Designing a minibinder against a Reinekea chromosome segregation ATPase

The target is a chromosome segregation ATPase from Reinekea, possibly a single domain of it: MPKQELKSLFQRLRDHLPEGEASAQQKMLMDHIQYHIHAVDEPDPVDQSLRQSVQTLIEDLESDHPKSAAVAKNILETLAAIGI

Our starting binder is: MSLSKAFRWLRLLVNLFEDLKEEIEERIEEGEEDEEEKREFIRTAEERLEFYKRFLRVFRRENHHERFSEEERRMIRRIERLIREIERLIRELR

The two are predicted to dock like this:
Amino acid sequence: MPKQELKSLFQRLRDHLPEGEASAQQKMLMDHIQYHIHAVDEPDPVDQSLRQSVQTLIEDLESDHPKSAAVAKNILETLAAIGI
Amino acid sequence: MSLSKAFRWLRLLVNLFEDLKEEIEERIEEGEEDEEEKREFIRTAEERLEFYKRFLRVFRRENHHERFSEEERRMIRRIERLIREIERLIRELR
Repeated sequence: MPKQELKSLFQRLRDHLPEGEASAQQKMLMDHIQYHIHAVDEPDPVDQSLRQSVQTLIEDLESDHPKSAAVAKNILETLAAIGI
Repeated sequence: MSLSKAFRWLRLLVNLFEDLKEEIEERIEEGEEDEEEKREFIRTAEERLEFYKRFLRVFRRENHHERFSEEERRMIRRIERLIREIERLIRELR
């Protein structure tokens, strides 16, 4: 199930980026991404900026949190695989 | 060419507000007849707008010492205009 895989990947992202290590902007972007991951099966179209949000998070994480960036890259790949 | 962190965050914010505006404009053009779906769309649009506005406030707080480039200042002004336009469109949809 792609939705369950996305939720699992996002939980791993949170596990690799505890709240004390995330910037305020990163925390808000993660909340935004989480909301839309949970909405993937809803009848409304997925927010077309979801991939941009994940890409922005990857770019911001790469230098200081490479393991977290890798998880976010897996999220991006999963979104692409399901056509989002 | 490396983009500044502020530029990247502003680019995302512009896109988030632009997408919301476009979705509302499309809903107005469609002339939705189902009142329950219209009410739910409005609720969701208002939640997104409030979240994006909070995101902007956090960005400004975290970057209050930043000397923005002219392009970044144009993006900030664009965002402020988008917020006003979205608020107007939501009132029109109601």

Every structure and every effect on binding described here is computed, not measured.

Step 1. The binder substitutions L3N/W9Y/F51L are expected to reduce affinity sharply, so the starting design remains the template, our best design so far. W9 rests against target Q25, L29, T56 and D60, and F51 against target M28 and H32, while L3 has no lasting contact. The variant cannot be placed reliably, perhaps because smaller side chains cover these surfaces poorly.

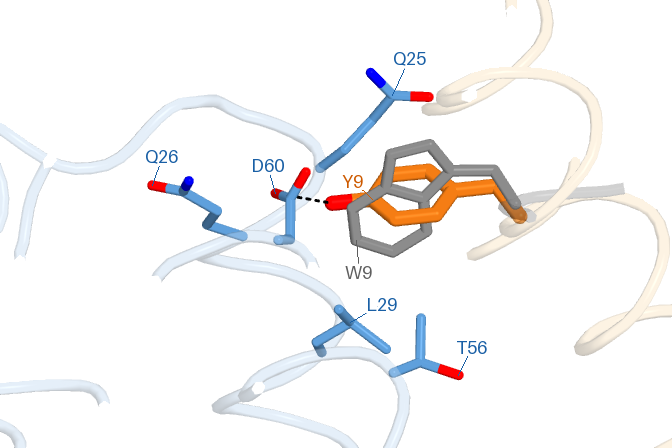
W9Y near target Q25, L29, T56 and D60, with the old side chain gray, the new one orange and target residues blue. Each close-up shows one of several predicted models, with close polar atoms joined by dashes; a bond that most other predictions lack is treated as absent in the text.

Step 2. E26R/R54E outperforms the template in silico and replaces it. On the binder's second helix, R54 only grazes target M28, whereas E54 settles against it, presumably through its methylene groups. Binder position 26 has no steady target contact before or after, but we cannot separate the two substitutions' effects.

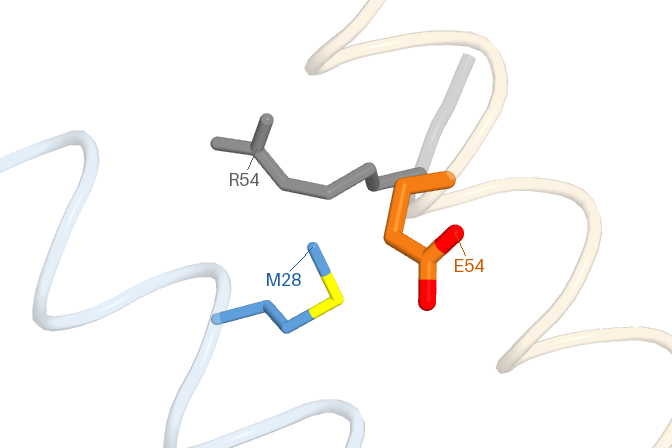
R54E beside target M28.

Step 3. With K5E/D19S/V58L, expected affinity falls steeply, and the template stays. No reliable pose emerges. K5 lies near target D60 and D64, which could repel a glutamate, and leucine may crowd the place V58 occupies against target A24, Q25 and M28. Any relief from removing D19's charge near target D47 appears insufficient.

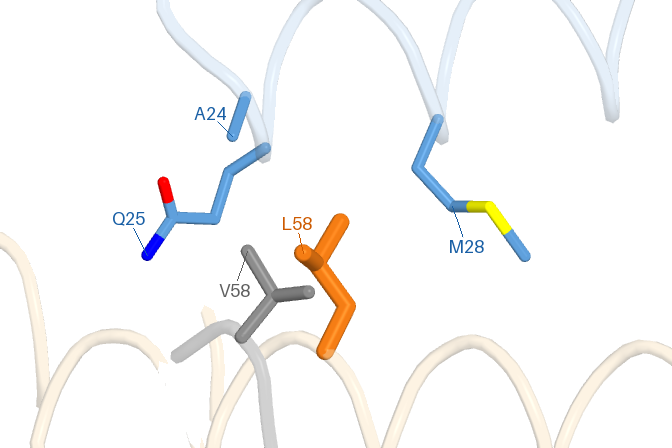
V58L with target A24, Q25 and M28.

Step 4. R48D/F51K underperforms in silico and is dropped. K51 hydrogen-bonds to target H32, and binder F55 now touches that histidine, but this may not repay the loss of F51's ring against target M28 and H32. R48 brushes target D47, while D48 finds no steady partner.

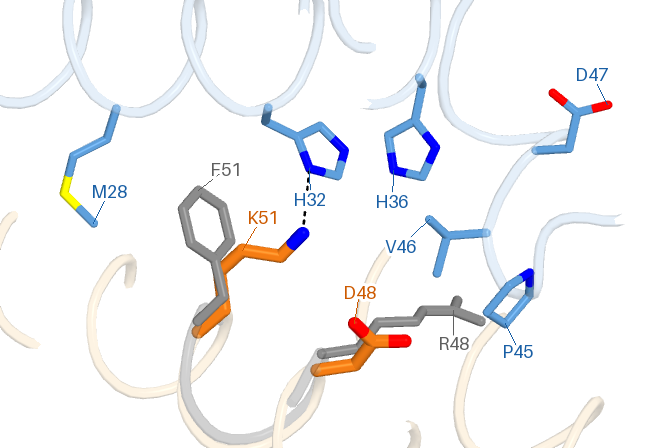
R48D/F51K with target M28, H32, H36 and D47.

Step 5. F55M leaves expected affinity about the same, so we keep the template. F55 spans target Q25, M28 and L29, while methionine holds only M28. Apparently a flexible hydrophobic side chain can stand in for the ring here.

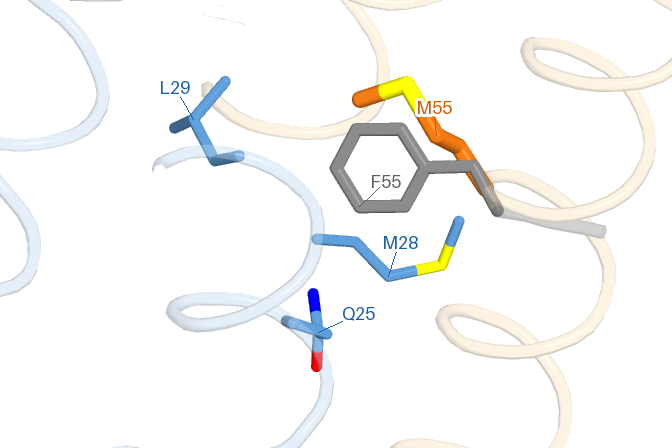
F55M with target Q25, M28 and L29.

Step 6. W9R/L16I/D19E is expected to reduce affinity greatly and is discarded. The template's W9 lies across target Q25, Q26, L29 and T56 and hydrogen-bonds to D60. Arginine may replace that broad ring poorly, but the variant has no trustworthy pose to examine. L16I also alters a faint contact with target H32, S49 and S53, and D19E retains the negative charge that sits near target D47.

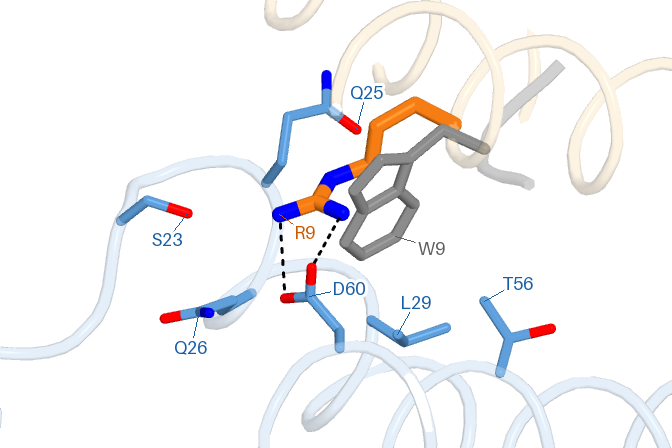
W9R amid target Q25, Q26, L29, T56 and D60.

Step 7. In silico, W9F/R11D underperforms by a wide margin, and the template stands. How the variant would sit is uncertain, but chemistry suggests two costs. Phenylalanine cannot donate W9's hydrogen bond to target D60, and aspartate could turn R11's salt bridge with target E59 into repulsion.

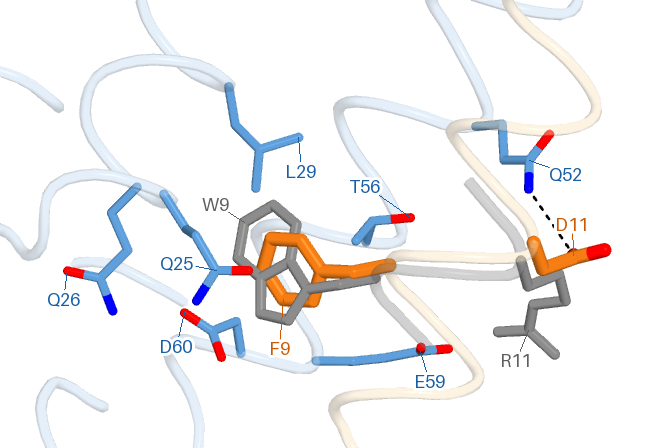
W9F/R11D with target L29, T56, E59 and D60.

Step 8. W9Y/F51L/F55M underperforms heavily in silico and is set aside. The original rings together cover target Q25, M28, L29 and H32, and with all of them changed there is no convincing pose. Since F55M alone is tolerated, suspicion falls on the pair shared with step 1.

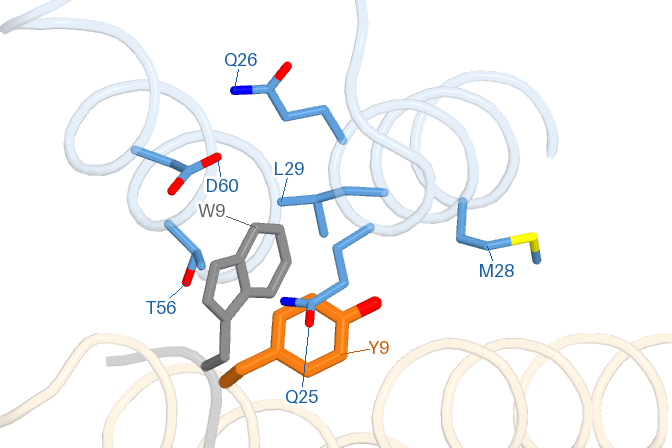
W9Y near target Q25, M28, L29, T56 and D60.

Step 9. For W9Y/E32F/F51L we expect a large loss of affinity, so the template holds. Y9 keeps the hydrogen bond to target D60, but L51 leaves target M28 and H32 for Y35. Binder R48 and Y52 gain target Y35 and H36, while binder R11 and L12 lose target E59 and L29, suggesting that the whole binder shifts. Its loop position 32 stays out of the interface.

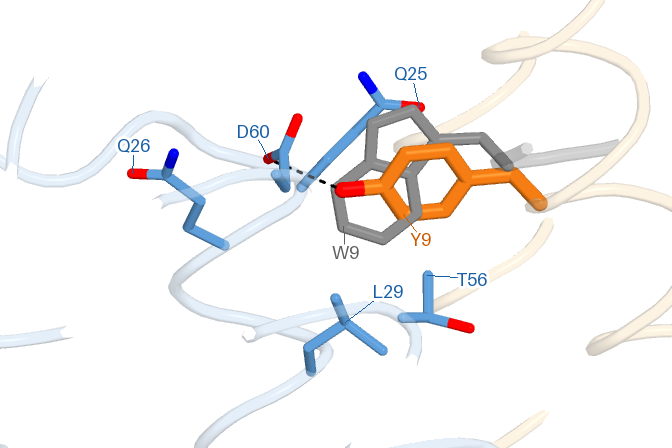
W9Y with target Q25, Q26, L29, T56 and D60.

Step 10. Y52T/F55L is expected to reduce affinity severely and is not kept. Y52 leans on target H32, and F55 on target Q25, M28 and L29. A short threonine may fail to reach the histidine, though without a dependable pose or separate substitutions we cannot assign the loss.

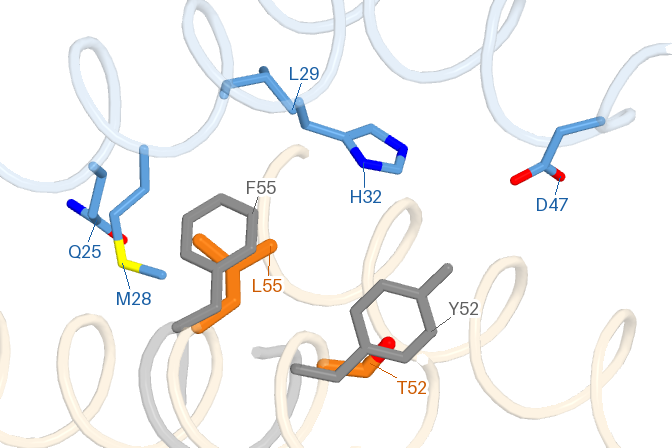
Y52T/F55L with target Q25, M28, L29 and H32.

Step 11. R48G/F59G greatly underperforms in silico, leaving the template in place. R48 only skims target D47, and F59 target Q25, so contacts explain little. Glycines may destabilize the binder's second helix, which would fit the absence of a reliable pose.

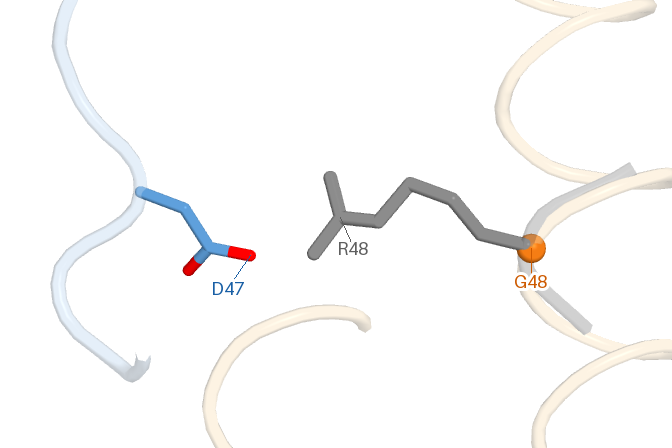
R48G near target D47, with the variant laid onto the template's pose.

Step 12. Expected affinity drops far with W9Y/F51L/E92R, and we retain the template. Binder position 92, on the third helix, makes no lasting target contact. As in step 9, Y9 hydrogen-bonds to target D60 and L51 moves to target Y35, but here Y9 also loses target T56. W9Y/F51L now accompanies large losses with several different third substitutions, which implicates the pair without singling out either member.

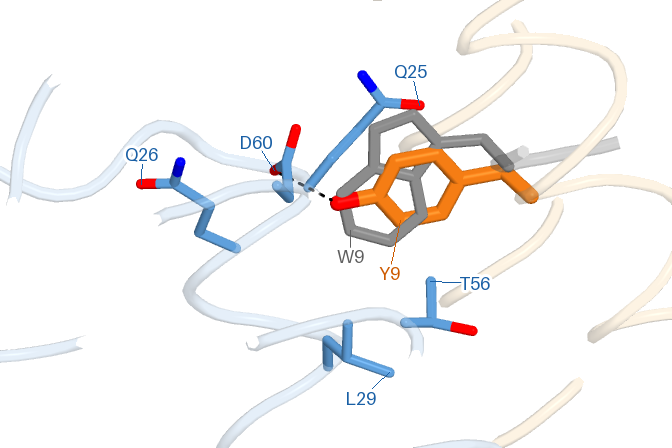
W9Y beside target Q25, L29, T56 and D60.

Step 13. L16I/F55M/R94Q is expected to enhance affinity and becomes the template. I16 sits against target H32, which L16 only brushes, and M55 keeps target M28 and L29 while giving up Q25. Binder position 94 remains outside the interface. Binder D19 gains hydrogen bonds to the target backbone at Q48 and S49. Closer seating of the first helix may outweigh the contacts lost by binder R11, E62 and N63, but no single substitution can take the credit.

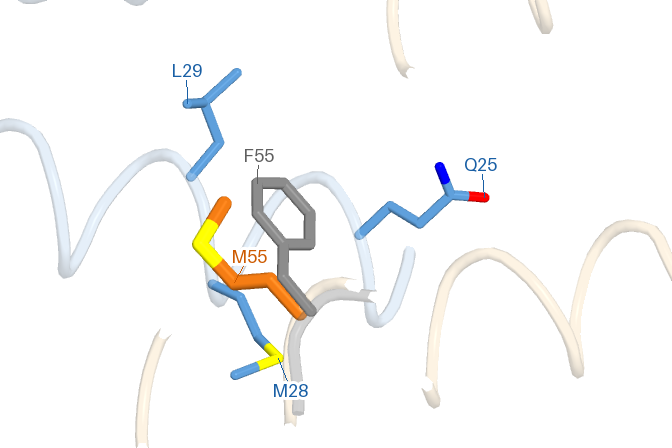
F55M beside target Q25, M28 and L29.

Step 14. E23K outperforms the template in silico and is carried forward. E23, on the binder's first helix, puts a negative charge near target D47, whereas K23 forms a salt bridge with it. Binder R48 loses its own bridge to that aspartate, but trading repulsion for attraction plausibly explains the gain.

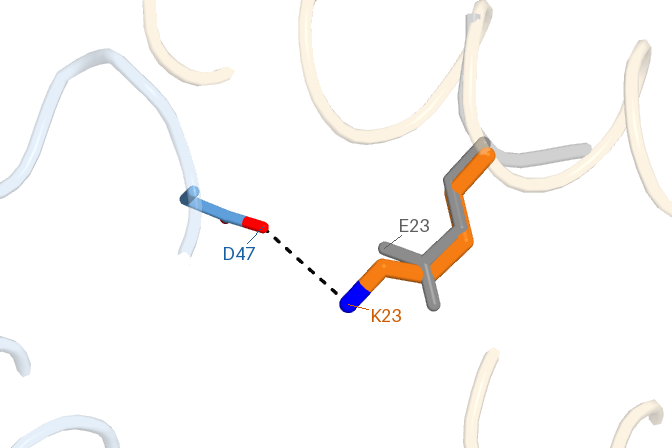
E23K beside target D47.

Step 15. F51M is expected to reduce affinity sharply, so phenylalanine stays. Its ring covers target M28, D31 and H32, while methionine touches target H32 and Y35. Binder K23 also switches from target D47 to D44, and binder R48 takes its place. Unlike position 55, this position seems to need the ring, perhaps to hold the binder in register.

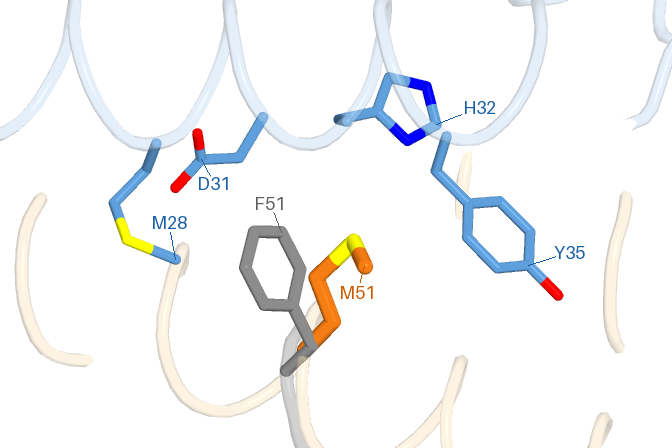
F51M with target M28, D31, H32 and Y35.

Step 16. In silico, R48K/E54Y underperforms substantially and is not adopted. K48 trades arginine's contact with target Y35 for a salt bridge to target D47, and Y54 still touches target M28. The damage may lie farther away, where binder W9 loses target L29 and T56, and binder L12 also loses target L29.

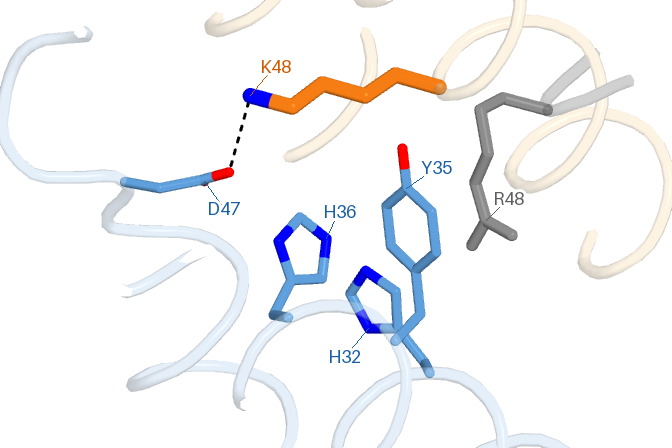
R48K with target H32, Y35, H36 and D47.

The best design overall carries L16I/E23K/E26R/R54E/F55M/R94Q, from steps 2, 13 and 14, and far outperforms the start in silico: MSLSKAFRWLRLLVNIFEDLKEKIERRIEEGEEDEEEKREFIRTAEERLEFYKEMLRVFRRENHHERFSEEERRMIRRIERLIREIERLIRELQ

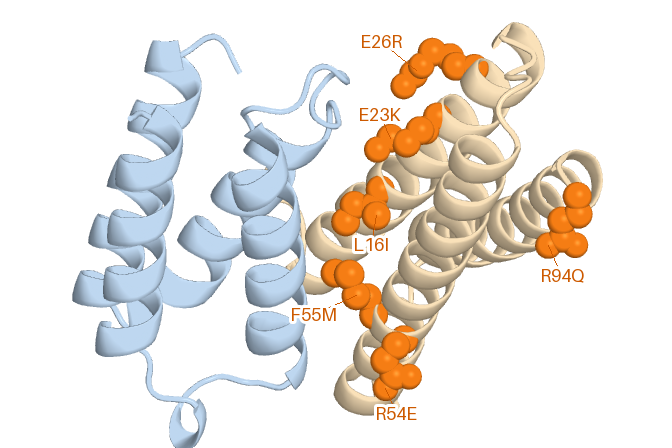
The final complex, with the target pale blue, the binder pale orange and side chains that differ from the start as orange spheres.

So what does this target want? The predictions favor aromatic and hydrophobic cover over target M28, L29, H32 and T56, supplied by binder W9, L12 and I16 on the first helix and F51, Y52, M55 and V58 on the second. The case for phenylalanine at 51 is direct, and position 55 accepts phenylalanine or methionine. Support for W9, I16, Y52 and V58 comes from combined substitutions, and for L12 from contacts alone.

Around that core, the predictions favor positive side chains facing the target's acids: binder K5, R8 and K23 pair with target D60, E59 and D47, though only K23 is tested alone. Binder N15 and D19 add modelled hydrogen bonds to target Q52 and to the Q48 and S49 backbone. The predictions argue against removing the ring at binder position 51 or leaving an acid at 23 and, less directly, against replacing W9 or putting glycines in the second helix.